# Mutations in an antibody Fv directed at a response regulator

The target was a response regulator transcription factor from a Deltaproteobacteria bacterium, and the sequence used may represent a single domain of it.

Target sequence: MMARILVADCSDPEFSTALARVLALKGFGTVGTECNGTEELWLRVLAERPDLLLVDRKNGAEIIERLRATPRRQQVRVLVVDSDRNIDREVPGADGYIQCPAPPNIYVQAVRDALSA

Starting Fv: VH: DVQLQESGPSLVKPSQTLSLTCSVTGDSVTSNAFSWIRKFPGNRLEYMGYVSSRGAVYYNPSLKSRISITRDTSKNQYYLDLNSVTTEDTATYYCANSALQYWGQGTLVTVSA VL: DIVLTQSPATLSVTPGNSVSLSCRASQSVYDHLHWYQQKSHESPRLLIKYASKRVSGIPSRFRGRGRGTRFRLSINSVETEDFGMYFCQQSGELPLTFGGGTKLEIK

This is the structural model for those sequences.
Amino acid sequence: MMARILVADCSDPEFSTALARVLALKGFGTVGTECNGTEELWLRVLAERPDLLLVDRKNGAEIIERLRATPRRQQVRVLVVDSDRNIDREVPGADGYIQCPAPPNIYVQAVRDALSA
Amino acid sequence: DVQLQESGPSLVKPSQTLSLTCSVTGDSVTSNAFSWIRKFPGNRLEYMGYVSSRGAVYYNPSLKSRISITRDTSKNQYYLDLNSVTTEDTATYYCANSALQYWGQGTLVTVSA
Amino acid sequence: DIVLTQSPATLSVTPGNSVSLSCRASQSVYDHLHWYQQKSHESPRLLIKYASKRVSGIPSRFRGRGRGTRFRLSINSVETEDFGMYFCQQSGELPLTFGGGTKLEIK
Repeated sequence: MMARILVADCSDPEFSTALARVLALKGFGTVGTECNGTEELWLRVLAERPDLLLVDRKNGAEIIERLRATPRRQQVRVLVVDSDRNIDREVPGADGYIQCPAPPNIYVQAVRDALSA
Repeated sequence: DVQLQESGPSLVKPSQTLSLTCSVTGDSVTSNAFSWIRKFPGNRLEYMGYVSSRGAVYYNPSLKSRISITRDTSKNQYYLDLNSVTTEDTATYYCANSALQYWGQGTLVTVSA
Repeated sequence: DIVLTQSPATLSVTPGNSVSLSCRASQSVYDHLHWYQQKSHESPRLLIKYASKRVSGIPSRFRGRGRGTRFRLSINSVETEDFGMYFCQQSGELPLTFGGGTKLEIK
């Protein structure tokens, strides 16, 4: 059964759409892209039940907190996508970080790594 | 300054399709998700479903395959279609944003022969 | 579906007194519990989101508490404008669900 990925990076909607397509071509079940605030993202997580979420830093901390506090969603993996080079500002509870911009293959490998951990 | 307004018929006959429109101002239908909620006589509220900012839908399983939520991004509108209605579908219908913070004024739809 | 049970169904109070309304969830919703007021012929008005976070413009006499399955809405020193229906709503699972309501009325 292929892992389901929700791409929720709102910083570059065109890249996020392209990344979702690349992930689908790599055999992941891409369940969508969202570029809205945390409230819509939460509804999509509840509806789509993703295995992994790619999220911008702005929304990442709150969504991670909600996931880890929700008994049936604690195992959802979260990759934070961030343009900030200051690594000591990591979002607590993230399963990985990606410095954007980066080529699609960097995201694909990060997704594979997070899902196998 | 987000405003939502429901429109559509107030009377629908059994077995027909109930069709409603939600007009949105102060927000974009491509920047937020929108929901439909109804309130039955006797103050029971039911969440019906949503359409996301990207066009993905969720429907309450209680409505089975009778419900359809669509949108027209050029008109900044969302729509509700509820098929094969019965008198039990008589309710006040509301549109609302994803956080259920901004609601339309509601429109009473009566299903009667 | 997560069932929200509100109690009491009706609460009679003299203005100036304080009240507390209960909402019980059939399974944990963590803090994903929200409170609404609805007066006759009006749309629901969001008062408290995420158990305890008052929405901008809501008077400080409204306070929310709770986590998991048990939640309360307190109104300190009830004013005449506070009478109406109160609903809890959960967003911990889909479909989103509402409680049956508490009617707050003048004693």

The site centered on a helical stretch containing acidic E39 and E40, nonpolar W42, L43, L46 and A47, and basic R44. It was flanked by the loop residues T33, E34 and N36, and by the arginine-rich segment from R66 to R73. Binder residues are prefixed VH or VL and numbered sequentially along each chain, and residues without a prefix belong to the target.

All structures and binding outcomes were computed, and none was measured. Each mutant was built on and compared with the reference, the best design up to that point, which was initially the starting Fv.

## VH Y50D/S53Y/R54L

VH Y50D/S53Y/R54L was predicted to weaken binding greatly. In the reference, VH Y50 packed against L43, R44 and A47, VH S53 hydrogen-bonded to E40 through backbone and side chain, and VH R54 lay against T33 and E34. The mutant could not be placed reliably on the target, so the loss could not be traced to any one of these CDR-H2 positions.

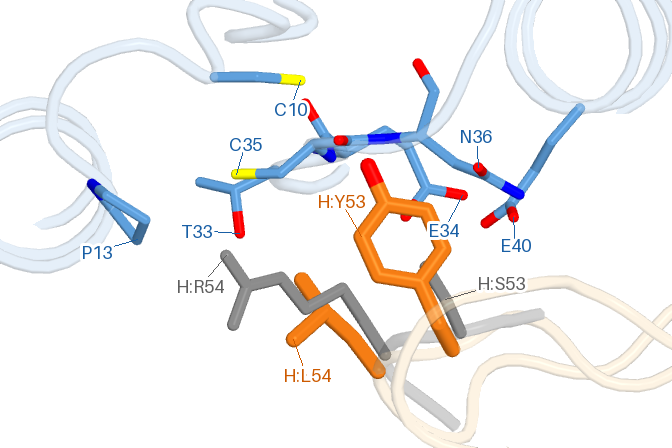
VH S53Y/R54L laid onto the reference pose near T33, E34, N36 and E40, with old side chains gray, new ones orange and target residues blue. Only one of the repeated predictions is pictured each time, with dashes for its possible hydrogen bonds; the description keeps to bonds found in a majority of the models.

## VH R54N/Y58N/S98A

With VH R54N/Y58N/S98A, predicted binding was essentially unchanged. VH N54 only grazed the loop that the arginine had packed against, while VH N58 still reached A47. In CDR-H3, VH A98 brushed L43, as the serine had. Neither the long arginine nor the ring of VH Y58 appeared essential, and the reference was kept.

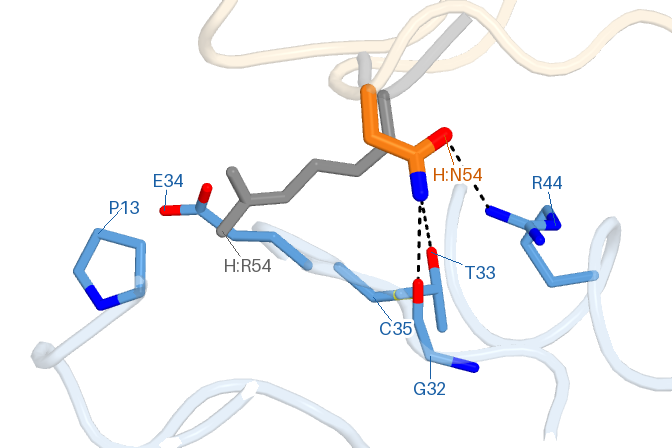
VH R54N with target G32, T33, E34 and R44.

## VH Y50V/S52E

Predicted affinity fell with VH Y50V/S52E. The short valine lost the tyrosine's packing on L43, R44 and A47. VH E52, replacing a serine with only light contacts, formed a salt bridge with R44 but also sat near the like charge of E40, which may have offset that gain. The VH A33 backbone bond to E40 and the packing of VL L96 on L43 disappeared too.

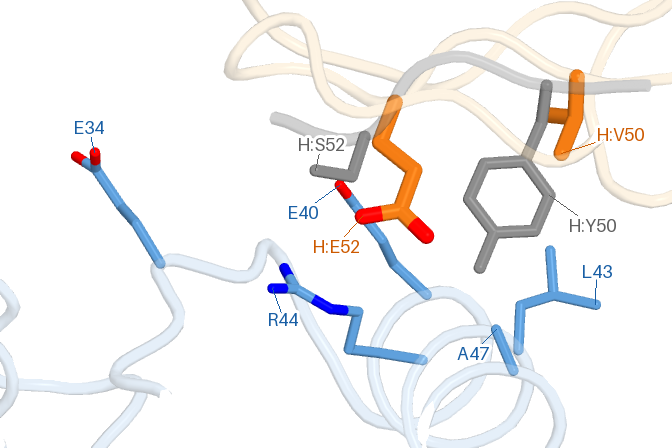
VH Y50V/S52E with E40, L43, R44 and A47.

## VH S31R/S98A

VH S31R/S98A made no appreciable difference to predicted binding. VH S31, in CDR-H1, bonded to N36 through its backbone, so arginine could keep the same interaction. VH A98 again touched L43 only lightly. Neither mutation was retained.

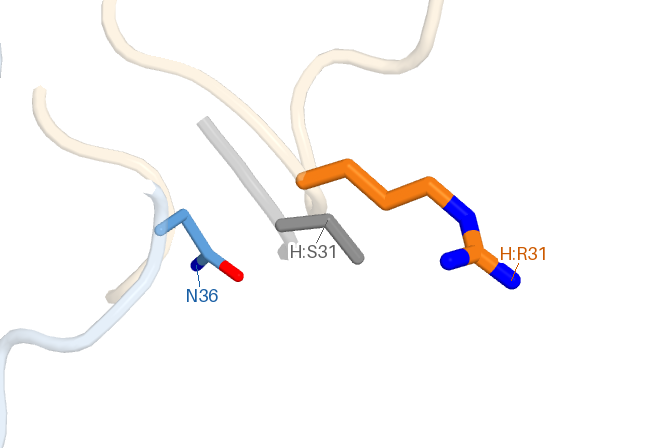
VH S31R beside N36.

## VH N32D/S98A

VH N32D/S98A was computed to be favorable and became the reference. VH A98 now packed against E39, which the serine had only skimmed. VH N32 had lightly touched N36 and E40, whereas the aspartate placed a negative charge near E40, and the VH A33 backbone bond to E40 was lost. These contacts did not readily explain the gain. VH S98A had appeared twice without benefit, hinting at a role for VH N32D or for the pair, but neither was tested alone.

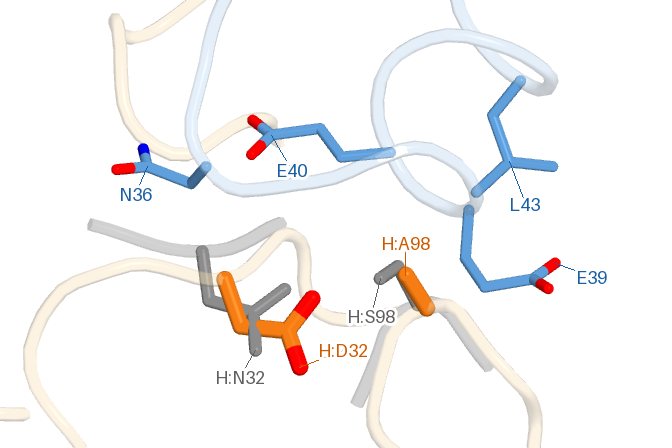
VH N32D/S98A with N36, E39, E40 and L43.

## VH S31D/Y58W and VL L94P

VH S31D/Y58W with VL L94P reduced predicted binding. In CDR-L3, VL L94 had covered both L46 and A47, but proline reached only L46. VH W58 met A47 as the tyrosine had, while VH Y50 lost A47 and VL Y50 lost its packing on E39. Thinner packing may have outweighed the closer contact of VH D31 with N36 and a new backbone bond from VL G92 to R73.

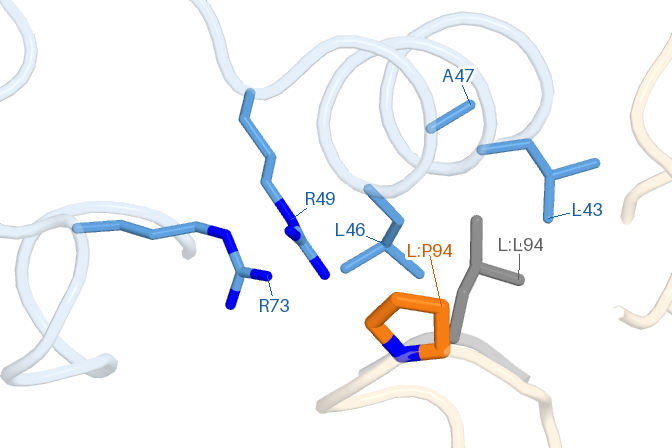
VL L94P with L43, L46, A47 and R73.

## VL D31K/H32F

Predicted affinity held steady with VL D31K/H32F, and the reference stood. In CDR-L1, phenylalanine packed against W42 and R66 just as histidine had, one ring substituting for another. VL D31 had made no stable contact, and the lysine came only fleetingly near E65. VL Y50 no longer packed on E39.

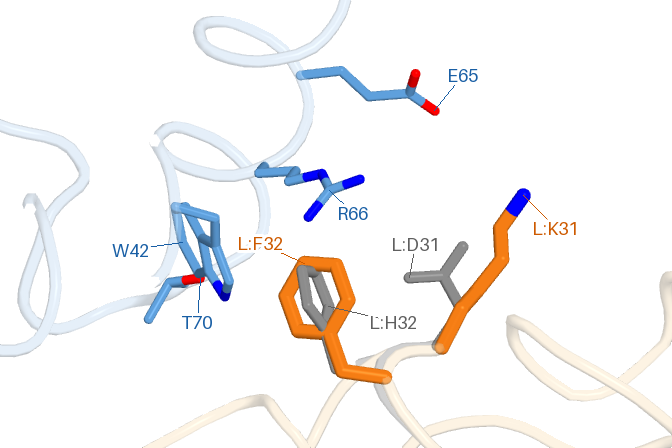
VL D31K/H32F with W42, E65, R66 and T70.

## VH S52H/R54L

VH S52H/R54L was predicted to destabilize the complex. VH H52 packed against E34 and hydrogen-bonded to it, improving on the serine's slight contact. However, VH L54 could not keep the bond that the arginine made to T17 in this reference, and VH S53 lost both bonds to E40. The larger residue at VH 52 may have pushed its neighbor out of position.

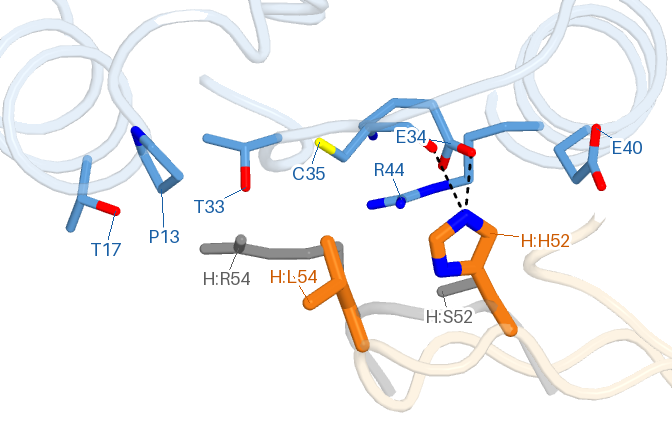
VH S52H/R54L with T17, T33, E34 and E40.

## VH S52R and VL G92P/L94D

Predicted affinity fell sharply with VH S52R and VL G92P/L94D. No dependable pose emerged, leaving the cause uncertain. The mutations replaced a small serine near E40 and R44 with a long cation, constrained the backbone at a glycine near W42, L46 and T70, and put a charge where leucine had covered L46 and A47.

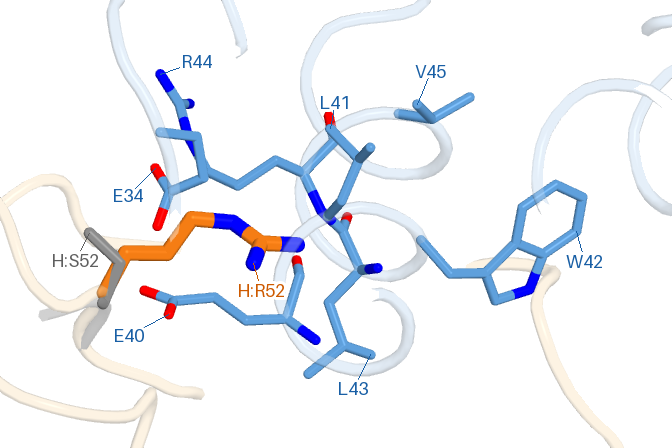
VH S52R laid onto the reference pose near E34, E40 and R44.

## VH Y50M and VL G92S

VH Y50M with VL G92S left predicted binding about level and was not adopted. Methionine kept the tyrosine's packing on L43 and R44, though not on A47. Since valine had lost all three, reach and nonpolar character seemed to matter more than aromaticity. VL S92, like the glycine, made only glancing contacts. VL Y30 gained packing on T70 and P71, while VL H32 lost R66.

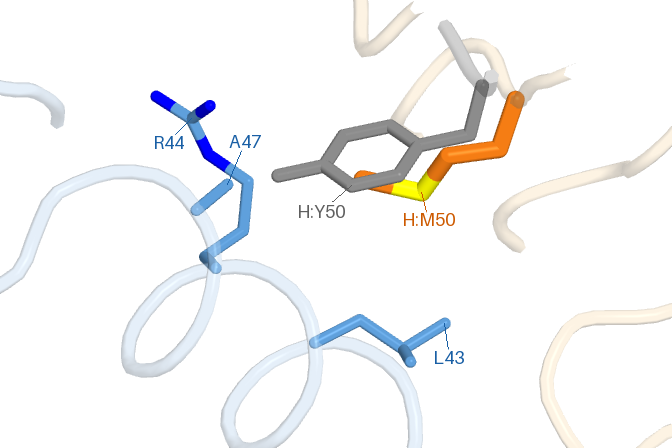
VH Y50M with L43, R44 and A47.

## VH S52I and VL Y50I/E93Y

VH S52I with VL Y50I/E93Y was computed to be strongly unfavorable. In CDR-L2, isoleucine lost the tyrosine's hydrogen bonds and packing with E39 and R66, and VL Y93 gave up the glutamate's salt bridge to R73. VH I52 packed on E40 and R44, but VH S53 lost its backbone bond to E40 and VH Y50 slipped off R44 and A47. A new salt bridge from VH R54 to E34 and packing of VL Y30 on T70 and P71 apparently did not compensate.

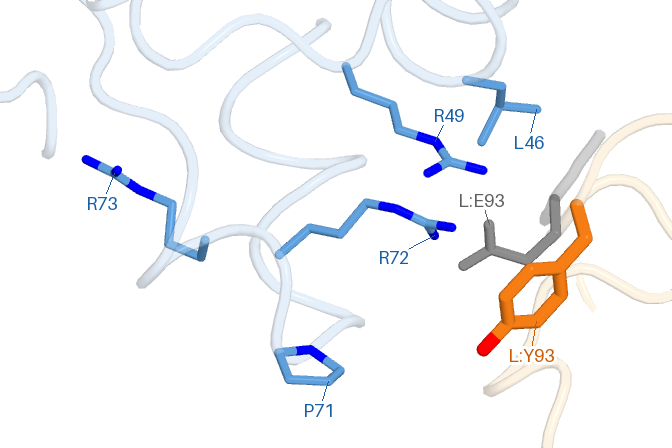
VL E93Y with L46, R72 and R73.

## VH A99G and VL H32F/G92H

VH A99G with VL H32F/G92H was predicted to strengthen binding and became the reference. Where glycine had made little contact, VL H92 packed on T70 and formed backbone and side-chain hydrogen bonds with R73. VL F32 added A69 and T70 to the histidine's contacts with W42 and R66, and VL Y30 moved from A69 to T70 and P71. Meanwhile, VH G99 largely gave up the alanine's contact with E39, and VH Y50 and VH Y58 left A47. Closer engagement around T70 and R73 plausibly produced the gain, although no mutation was isolated.

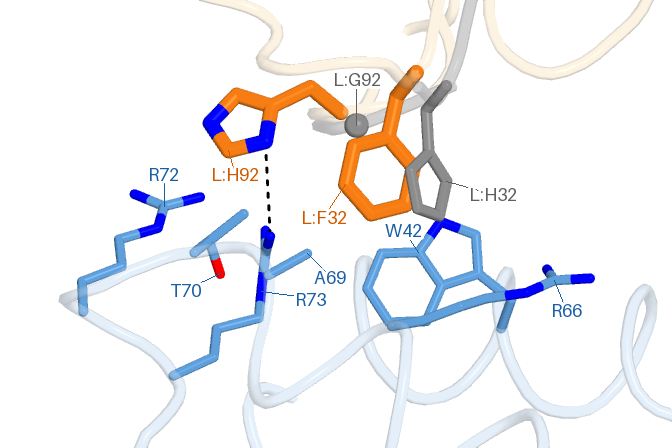
VL H32F/G92H with W42, R66, A69, T70 and R73.

## VH S53D and VL Y50K

Predicted binding was greatly reduced by VH S53D with VL Y50K. VH D53 traded the serine's bonds to E40 for a salt bridge with R44. VL K50 paired with E62 but brought a positive charge close to R66, which the tyrosine had packed against and bonded to. The pose shifted, removing the packing of VH A33 on E40, VH A98 on E39 and VL Y30 on T70, while adding others such as a VH Y50 bond to E48. On this mixed-charge surface, each new charge found a partner, seemingly at the expense of the overall fit.

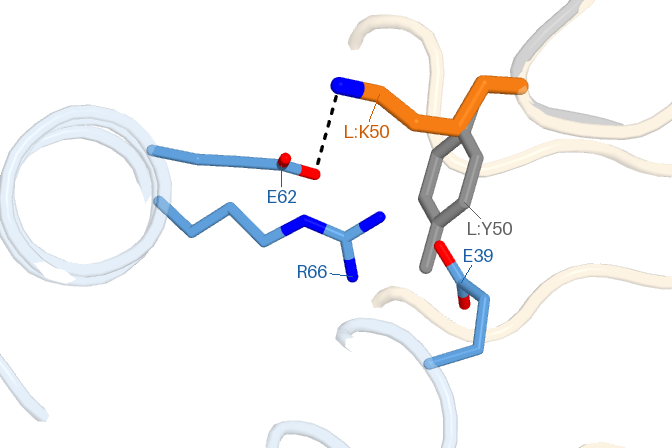
VL Y50K with E39, E62 and R66, the reference binder laid onto the new pose.

## VH D32Y/S53L/G99D

VH D32Y/S53L/G99D caused a large fall in predicted affinity. The model gave no trustworthy pose from which to read new contacts. Leucine lacked the hydroxyl with which VH S53 bonded to E40, tyrosine added bulk beside the same glutamate, and VH D99 introduced an acid where glycine had bordered E39. Any of these could have contributed.

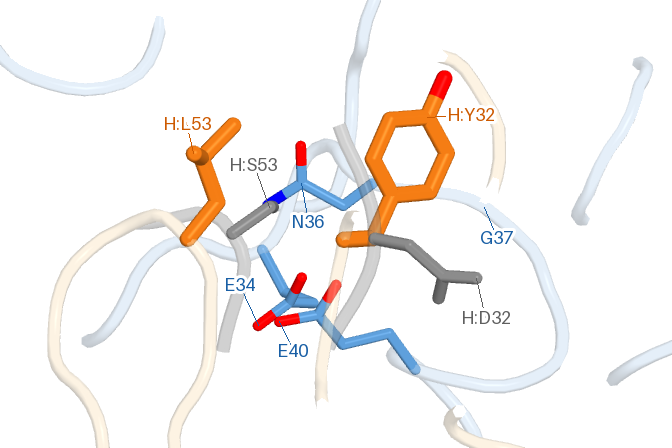
VH D32Y/S53L with E34, N36 and E40.

## VH D32E and VL F32A

With VH D32E and VL F32A, predicted binding was little changed, so the reference remained. Alanine lost all of the ring's packing on W42, R66, A69 and T70. VH E32 only brushed N36 and E40, without the aspartate's close like-charge approach, while VH A33 regained its backbone bond to E40 and VH Y50 returned to A47. Either these changes balanced out or the ring contributed less than its contacts suggested.

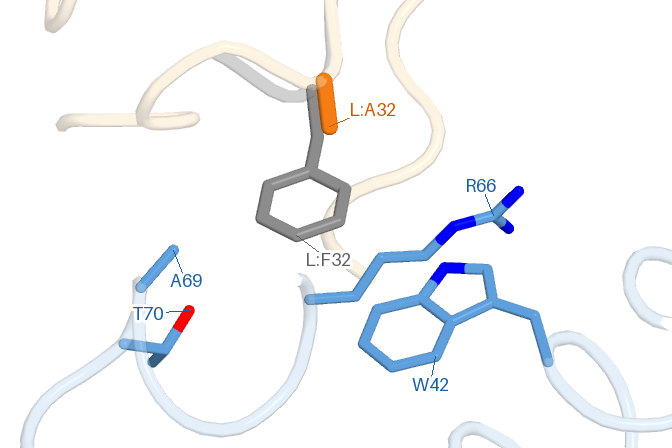
VL F32A with W42, R66, A69 and T70.

## VH Y58F and VL Y30L/F32Y

VH Y58F with VL Y30L/F32Y was predicted to destabilize the complex severely. VL Y32 kept W42 and R66 and bonded to the R66 backbone, but no longer covered A69 and T70. VL L30 packed on A69 and T70 instead of T70 and P71, and the unmutated VL H92 lost both bonds to R73. That loss may have outweighed the new packing of VH F58 on A47 and VL L96 on L43.

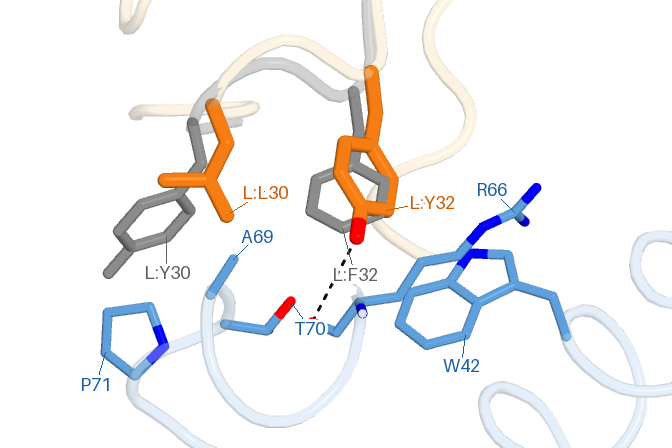
VL Y30L/F32Y with W42, R66, A69, T70 and P71.

## VL Y50D/H92Q

VL Y50D/H92Q was computed to be roughly neutral and was not carried forward. Glutamine preserved both bonds to R73 without the histidine's packing on T70, suggesting that hydrogen bonding was the useful feature. VL D50 lost the tyrosine's hold on R66, but neighboring VL K49 formed a salt bridge with E39, despite lying near R66, and VH Y50 regained A47. The tyrosine at VL 50 was therefore replaceable in this context.

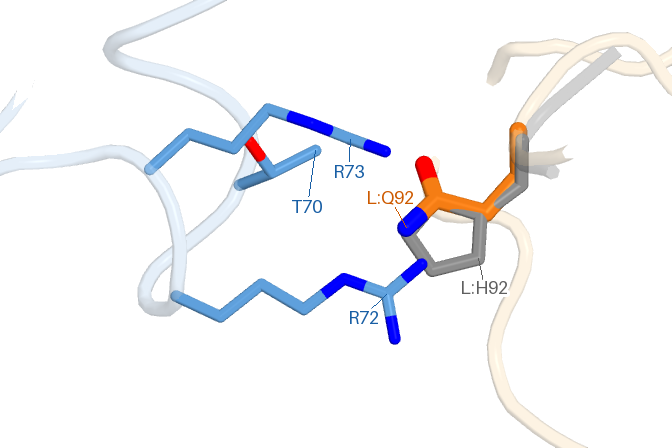
VL H92Q with T70, R72 and R73.

## VH S53K and VL L96D

VH S53K with VL L96D was predicted to weaken binding drastically. The Fv adopted a different pose in which neither new side chain held a stable contact. Although opposite in charge to E40, lysine did not replace the serine's bonds, possibly because it was too long. VL D96 put a charge where leucine had lightly touched the nonpolar L43 and L46, which may also have disfavored the original pose.

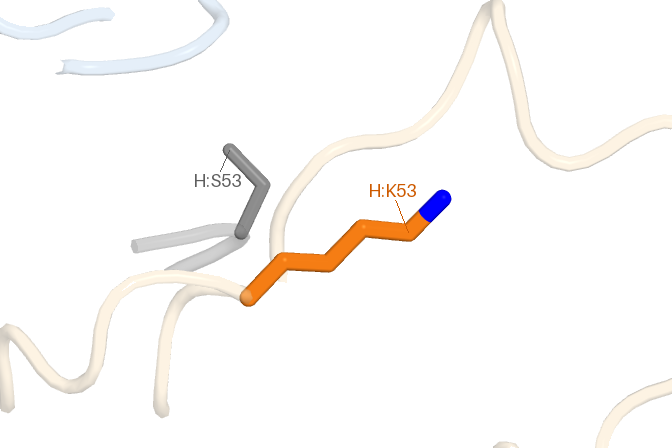
VH S53K, with the reference binder laid onto the new pose and no target residue close enough to be drawn.

## The final design and what the target favored

The best design combined VH N32D/S98A/A99G with VL H32F/G92H. Its predicted binding was much improved over the starting Fv, and its interface was modelled with confidence.

Final Fv: VH: DVQLQESGPSLVKPSQTLSLTCSVTGDSVTSDAFSWIRKFPGNRLEYMGYVSSRGAVYYNPSLKSRISITRDTSKNQYYLDLNSVTTEDTATYYCANAGLQYWGQGTLVTVSA VL: DIVLTQSPATLSVTPGNSVSLSCRASQSVYDFLHWYQQKSHESPRLLIKYASKRVSGIPSRFRGRGRGTRFRLSINSVETEDFGMYFCQQSHELPLTFGGGTKLEIK

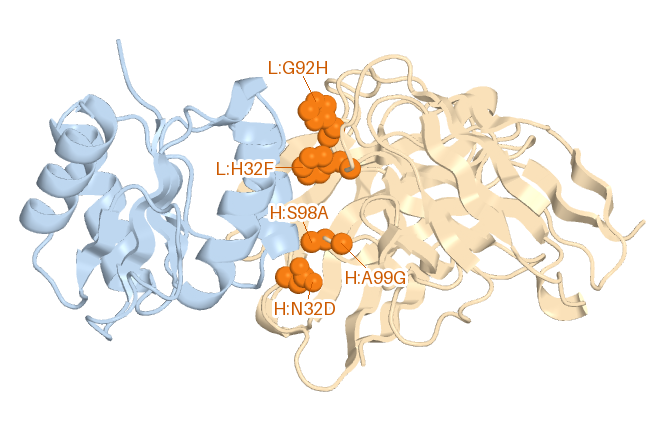
The final complex, with the target pale blue, the binder pale orange and side chains that differ from the start as orange spheres.

On the heavy-chain side, the predictions favored small polar residues facing E34 and E40. VH S53 bonded to E40, and in the final model VH S52 bonded to E34. Every mutant that replaced either serine lost predicted affinity, although all carried other mutations. VH A33 and VH A98 packed against E40 and E39, while the benefit of an acid at VH 32 remained unexplained. The surface of L43, R44, L46 and A47 suited large, mostly nonpolar side chains, namely tyrosine or methionine at VH 50 and leucine at VL 94.

On the light-chain side, the predictions favored histidine or glutamine at VL 92 to bond with R73, an acid at VL 93 to pair with R72 or R73, and tyrosine at VL 30 against T70 and P71. The VL S91 backbone bonded to W42. The rings of VL F32 and VL Y50 packed around R66, but each could be lost when other contacts formed.

The predictions argued against bulk or charge at VH 52 and VH 53, acids facing the nonpolar patch, a positive charge at VL 50 beside R66, and new salt bridges gained at the cost of the hydrogen bonds to E40.